Designing a minibinder for a CASTOR ACT domain-containing protein

Target, a CASTOR ACT domain-containing protein (possibly a single domain of it): MARMTLAVHSQLYSIHSFSPDASIAAEIFQQDMFFVGKTKDELSVVVPAELNLDSLEEESNWRCIEVIGPLGFSMTGILASVSGALADADISIFAISTFDTDYILVKRDKLSKAIIALKKKNYQITEY

Starting binder: GRPSRYDPRGGLAYLLFRYDPDSPDYPFKAEFFRRRDGRIEHDATLILYRDGRVEIEKDDPDVTEEELLEVLARRFGDLFLRFYRRRR

Modelled complex:
């Protein structure tokens, strides 16, 4: 059985900031992966970079590392281990923890360093 | 202790978390979301500073600081605790 596998998405992602009163564009719901976080101060949206949105601010050039493994909650502690390894390497992260799995975003120019740090922790790295 | 309301197995909840080691203000910021009455709603924002100081803005008055801290310690382990322990 392979050790815990992390999948690196081939595409780039952007994190967009909108006014908290902004409407969520319908095209966002057409994406295979997106995240929306609404607070009193902000509507935050994570989408593939090819999707053009008229946002107030955009953080570009994020790559996504997805935790792949047994489905469900057998993954307890993986986010802590992955985020800890990346933090020890001084890599900024944007993490999204969901019911199904965890997603960890890192800047494109830090991806090679991130992969090295994660391989030192015996994670298997694949790309899709 | 009881399972957290932010345990994904206990309901639709998710956590957006930022760690930025170069931020001068707050290297650790988390947003807590939970399903209520068929909607995903924002419950709280937590900021953990390098000196261990914690700021929390709550949208749900029933959320406690202790609950949020326990979730972050469980989910992020040493990353969270290295800053949190610096309070003293």
């Amino acid at each position: 059985m392979a050790r815990m596998t992390l999948a690196v998405h081939s595409q780039l992602y952007s994190i967009h900031s909108f006014s908290p009163d902004a409407s969520i564009a319908a095209e966002i719901f057409q994406q295979d992966m997106f995240f929306v976080g609404k607070t009193k101060d902000e509507l935050s949206v994570v989408v593939p970079a090819e999707l053009n949105l008229d946002s107030l601010e955009e953080e570009s050039n994020w790559r996504c590392i997805e935790v792949i493994g047994p489905l469900g909650f057998s993954m307890t502690g993986i986010l802590a281990s992955v985020s800890g390894a990346l933090a020890d390497a001084d890599i900024s992260i944007f993490a999204i923890s969901t019911f199904d799995t965890d997603y960890i975003l890192v800047k494109r120019d830090k991806l090679s360093k991130a992969i090295i740090a994660l391989k030192k922790k015996n994670y298997q790295i694949t790309e899709y | 202790g009881r399972p957290s309301r932010y345990d994904p197995r206990g309901g639709l909840a998710y956590l957006l978390f930022r760690y930025d080691p170069d931020s001068p203000d707050y290297p650790f910021k988390a947003e807590f979301f939970r399903r209520r009455d068929g909607r995903i709603e924002h419950d709280a924002t937590l900021i953990l500073y390098r000196d261990g100081r914690v700021e929390i803005e709550k949208d749900d008055p029933d959320v406690t600081e202790e609950e949020l801290l326990e979730v972050l310690a469980r989910r992020f382990g040493d990353l969270f605790l290295r800053f949190y322990r610096r309070r003293r």

All structures and outcomes here are computed predictions, and none has been tested by experiment.

The first variant carried L15Y and R18I and scored below the starting binder. Binder R18 had formed a salt bridge with target E59 and rested against F94, while L15 shared a backbone hydrogen bond with target S97. Isoleucine cannot supply that charge pairing, which may have mattered, but the model could not place the variant reliably.

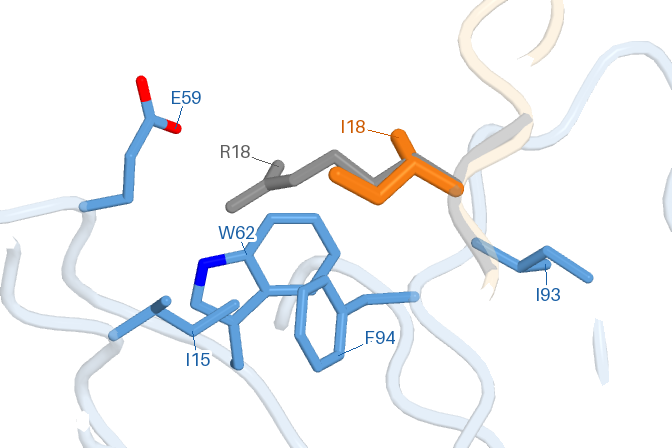
R18I near target E59, W62 and F94, with the old side chain gray, the new one orange and target residues blue. Dashes in these pictures mark polar contacts in a single prediction; a bond that most other predictions lack is treated as absent in the text.

R18W with R82V was much less likely to bind than the start, by the model. These replacements removed the arginines that paired with target E59 and D88. No dependable complex emerged, so the lost charge pairing was only a plausible cause.

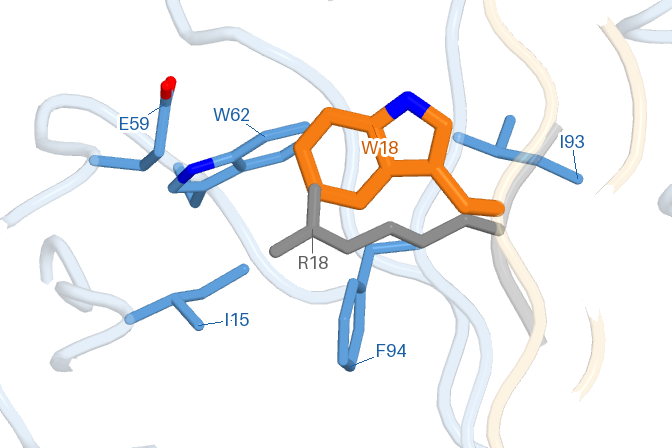
R18W beside target E59, W62 and F94.

Y14N and R75N together gave a large predicted loss. Binder Y14 had hydrogen-bonded to the backbone of target V36 and lain against T98, while R75 reached target S97 and D102. Asparagine may have been too short for either site, though the binding arrangement was left unresolved.

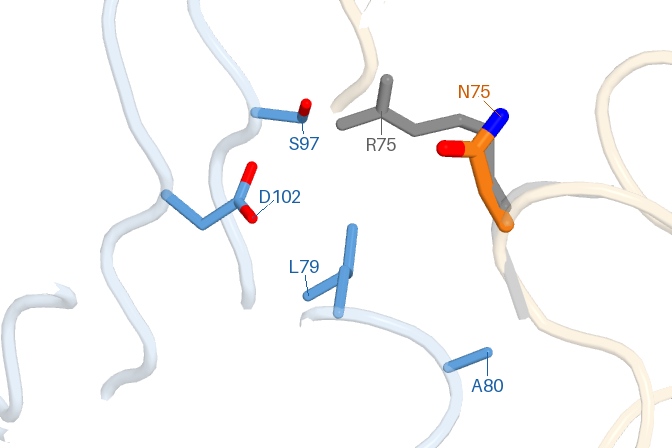
R75N with target L79, A80, S97 and D102.

Combining L15E, Y19F and E31T was predicted to impair binding. Binder E15 kept the backbone bond to target S97 and added a further hydrogen bond, F19 preserved the tyrosine's contacts with target A87 and I93, and T31 still only grazed target T39. Elsewhere, binder F17 traded target I93 for L79, and binder R75 lost its salt bridge to D102. Those shifts may have outweighed the new bond.

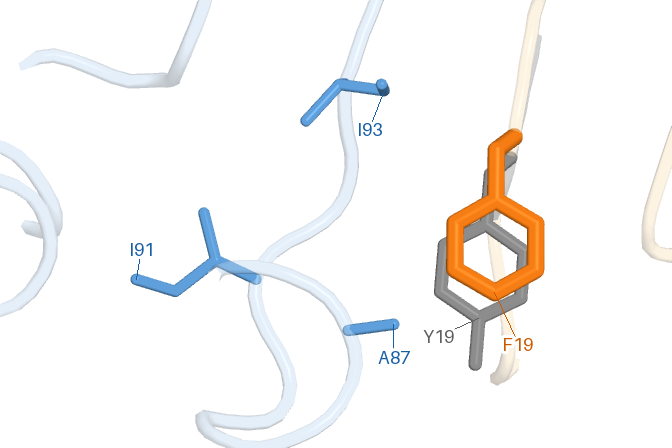
Y19F next to target A87, I91 and I93.

F17R plus Y19L scored far below the start, with no reliable placement. Both aromatic residues had covered nonpolar target surface, F17 at I93 and A95 and Y19 at A87 and I93, while their backbones paired with the target strand. Burying a charge there and shrinking the neighboring ring could each have been costly.

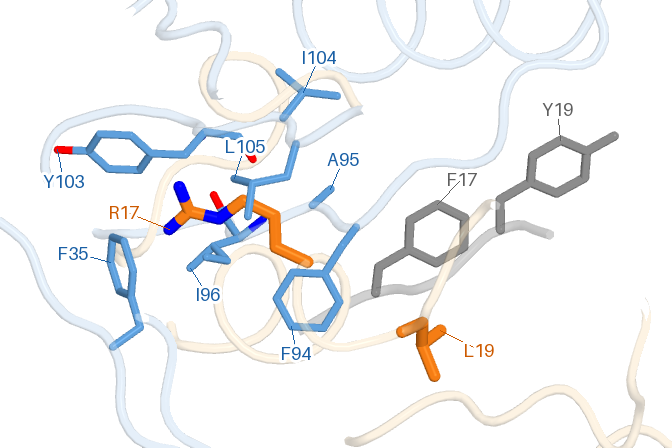
F17R and Y19L, overlaid on the earlier design's pose, near target F94, A95 and I96.

The replacements P8W, Y14S and K58Y were expected to hurt considerably. Binder P8 had leaned on target F99, and K58 had no lasting contact. Serine, like asparagine, offered little to replace the bulk of Y14, but without a trustworthy complex the causes could not be separated.

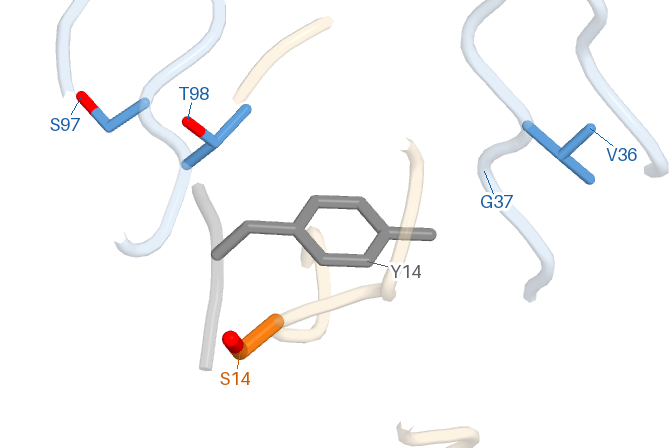
Y14S near target V36, G37, S97 and T98.

A variant with R18T, D20Y and E57L was less likely to bind, by the model. It gave up the side chains that bonded to target E59 and S92, along with an acid lying near target D41. As with the earlier replacements of binder R18, the model could not settle on a complex.

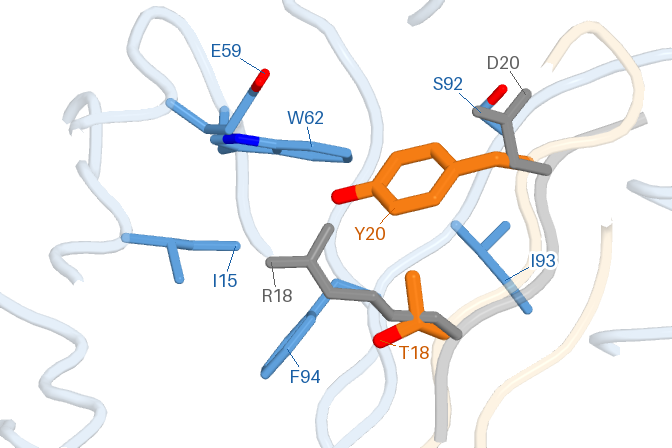
R18T and D20Y with target E59, S92 and F94.

D20G with E57L left predicted binding about the same, and the starting binder remained the working design. Binder G20 lost the hydrogen bond to target S92, while L57 removed the like-charge pairing with target D41. These effects may have canceled or both been small. Either way, R18T or D20Y now seemed likelier than E57L to explain the preceding loss.

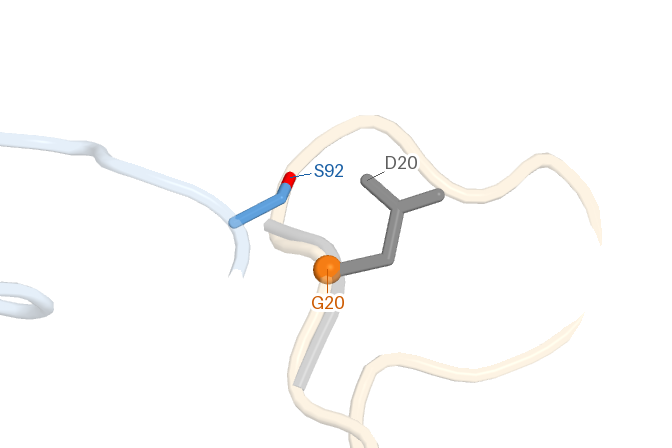
D20G beside target S92.

Y14E, F17L and R75K together were predicted to impair binding severely. They put an acid where tyrosine had met target T98, reduced the side chain covering target I93 and A95, and shortened the basic residue near target D102. The uncertain complex gave no way to divide the blame.

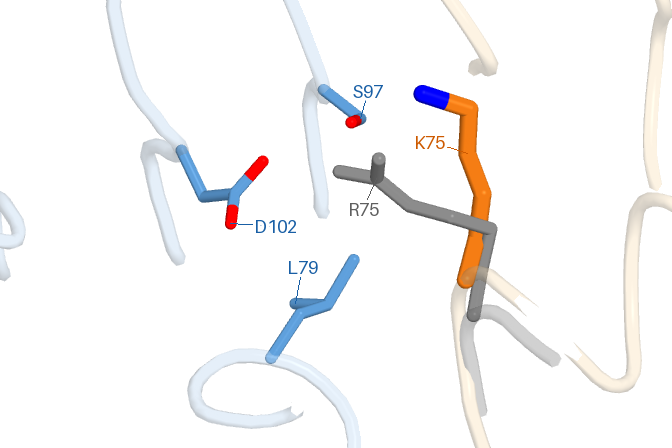
R75K, overlaid on the earlier design's pose, with target L79, S97 and D102.

Y14M with R75K brought a predicted gain and became the working design. Binder M14 gave up the contacts with target V36 and T98 and settled against I96. K75 lost the salt bridge to target D102, but kept the hydrogen bonds to A80 and S97 and now lay against target L79. Added nonpolar contact may have repaid the lost polar bonds. Since lysine was compatible with a gain, the preceding loss more likely involved Y14E or F17L.

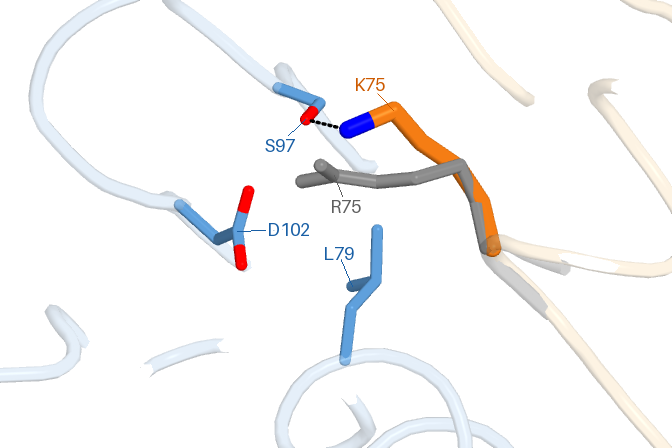
R75K among target L79, S97 and D102.

The combination of L16I, E57N and F76W scored far below this working design. Binder I16 still touched target F94 and I96, and N57 ended the like-charge pairing with target D41. W76 kept target S83 but exchanged L79 for I93. The larger ring may have fitted poorly, although such modest changes did not clearly explain so large a loss.

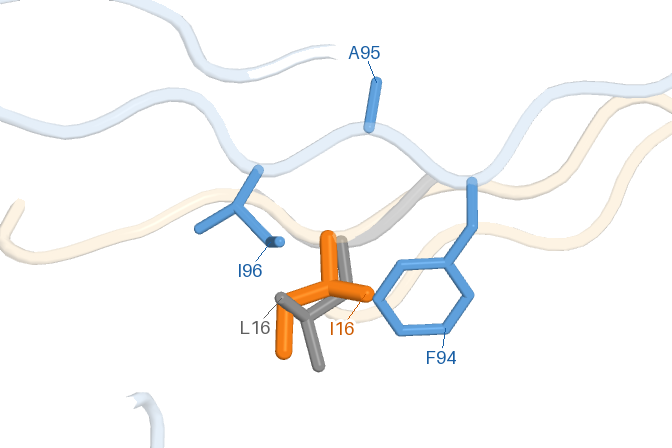
L16I against target F94, A95 and I96.

G10R and P27V were expected to help, and both were carried forward. Neither binder position made lasting contact with the target before or after, but binder F76 gained contact with target A95. The effect was presumably indirect, perhaps through a less flexible loop or a more regular strand once proline was gone.

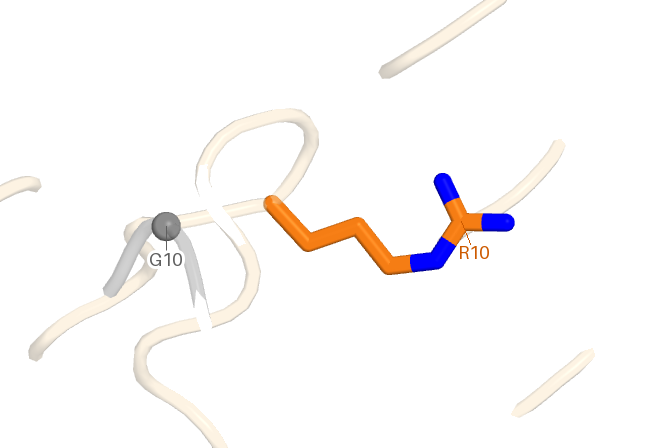
G10R, with the parent binder overlaid on the variant's pose and no target residue close enough to draw.

Y6F with L15T produced a predicted loss. Binder position 6 stayed clear of the target, and T15 retained the backbone bond to target S97. However, contacts lapsed between binder P21 and target I91, binder K75 and target L79, and binder F76 and target S83, suggesting a looser fit overall.

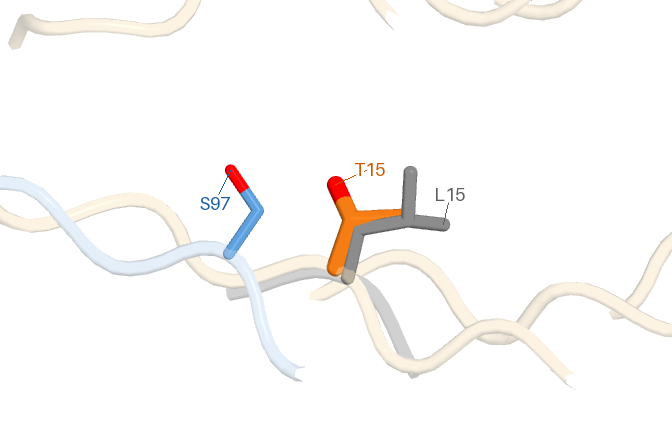
L15T beside target S97.

With H42Y and K75L, the binder was less likely to bind, by the model. Y42 touched target T39 as histidine had. Binder L75 kept only the backbone bond to target A80, losing the hydrogen bond to S97 and the packing with L79 and S97, while binder F76 left target A95. The site seemed to suit a long side chain with a polar tip.

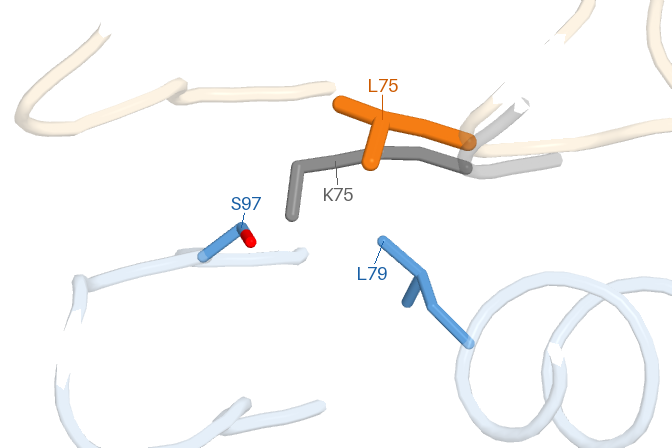
K75L near target L79 and S97.

D25E, L68M and L79H were together predicted to improve binding, giving a new working design. Binder positions 25 and 68 had no lasting target contact. At binder position 79, leucine had covered target S83 and A87, whereas histidine lay over G84 and A87, and binder F80 now met S83 and A87. This broader coverage of the target helix may have offset the loss of the salt bridge from binder R82 to target D88 and a new like-charge pairing of binder E31 with target E42.

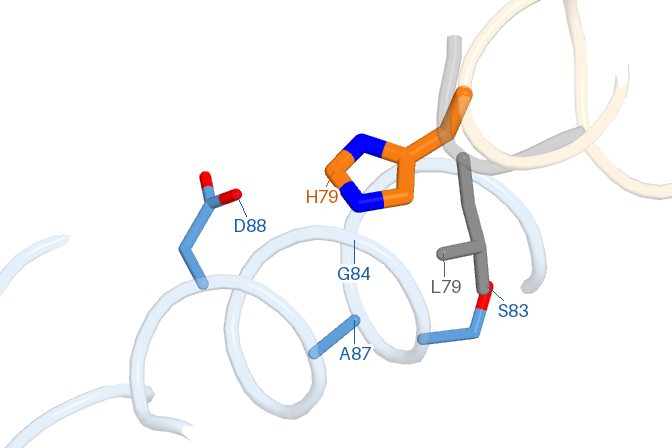
L79H along target S83, G84, A87 and D88.

D43V with the reversion H79L gave a large predicted loss. Binder L79 returned to target S83 and A87, and binder F80 lost its hold on both. That supported the idea that histidine made room for F80, although D43V, which made no lasting target contact, could have disturbed the binder's own structure.

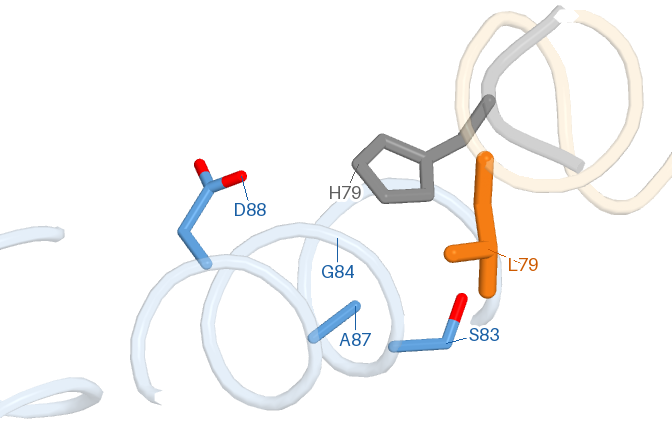
H79L along target S83, G84, A87 and D88.

L12G, A13Y and D20T scored below the working design. Binder G12 lost a faint contact with target F99, and Y13, despite its size, only skimmed target S97, T98 and F99, as alanine had. T20 lost the hydrogen bond to target S92. The variant thus surrendered contacts with no evident return.

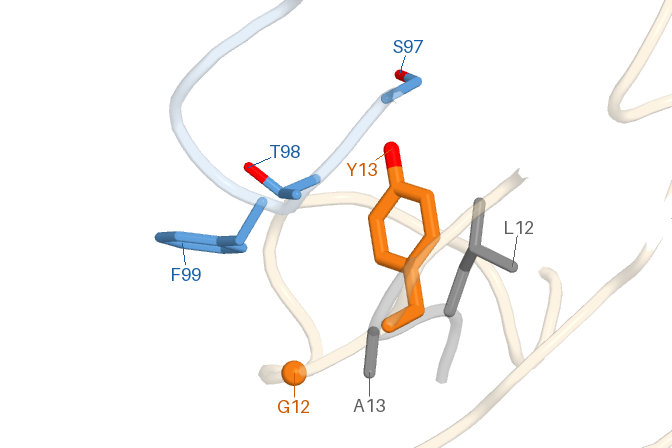
A13Y and L12G near target S97, T98 and F99.

E31N, D59A and L69V were expected to hurt. Binder N31 relieved the like-charge pairing with target E42, A59 lost faint contacts with target T39 and K40, and position 69 stayed off the interface. Binder F17 gained packing with target A95 and H79 hydrogen-bonded to target S83, but binder F80 again left S83 and A87, which may have mattered more.

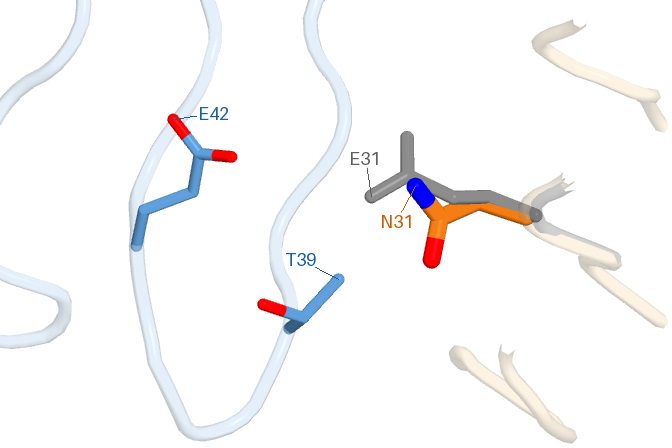
E31N beside target T39 and E42.

P3A with A44G made no appreciable predicted difference and was not kept. Neither binder position held contact with the target. The like-charge pairing of binder E31 with target E42 disappeared without a clear benefit.

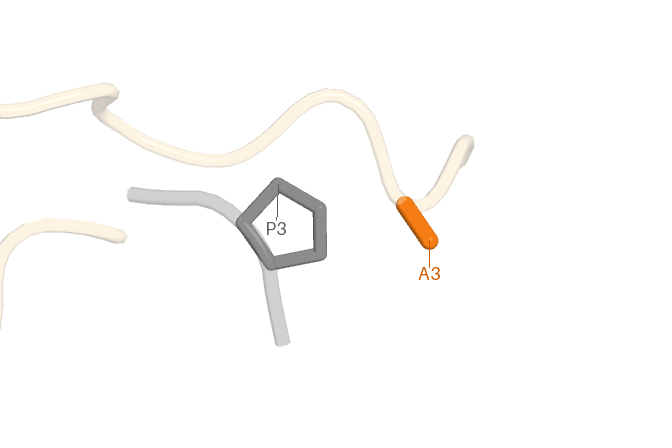
P3A, with the parent binder overlaid on the variant's pose and no target residue near enough to show.

The best design overall carried G10R, Y14M, D25E, P27V, L68M, R75K and L79H. It scored far above the start, with a confidently predicted interface.

Final binder: GRPSRYDPRRGLAMLLFRYDPDSPEYVFKAEFFRRRDGRIEHDATLILYRDGRVEIEKDDPDVTEEEMLEVLARKFGDHFLRFYRRRR

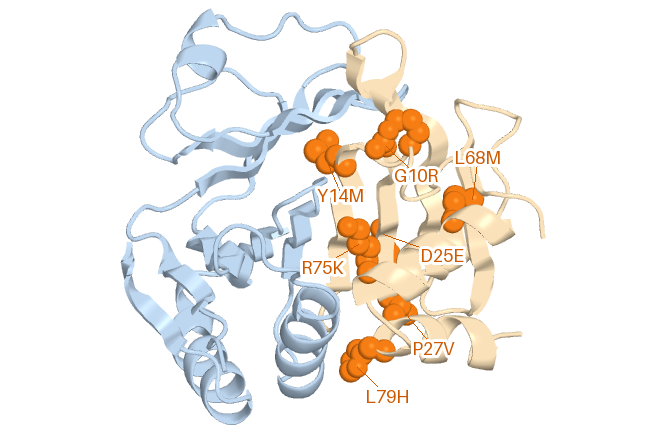
The final complex, with the target pale blue, the binder pale orange and the side chains that differ from the start as orange spheres.

For this target, the predictions favored a binder strand paired through its backbone at positions 15, 17 and 19 with target S97, A95 and I93. Nonpolar M14 and L16 covered target I96, with L16 also on F94, and aromatic F17 and Y19 covered I93, with Y19 also on A87. Leucine remained the choice at binder position 15, R18 supplied a long, positive side chain for target E59 and F94, and D20 added a seemingly dispensable hydrogen bond to S92. Against the target helix, the preferred arrangement had binder K75 reaching target L79 and S97, F76 spanning L79, S83 and A95, and H79 over G84 and A87, with F80 alongside on S83 and A87.

The predictions argued against small polar or acidic residues at binder position 14, replacing F17 or R18, asparagine or leucine at 75, tryptophan at 76, and changes that displaced F80, although each was tested only alongside other replacements. Removing like-charge pairings near target D41 and E42 brought no predicted gain in the combinations tried.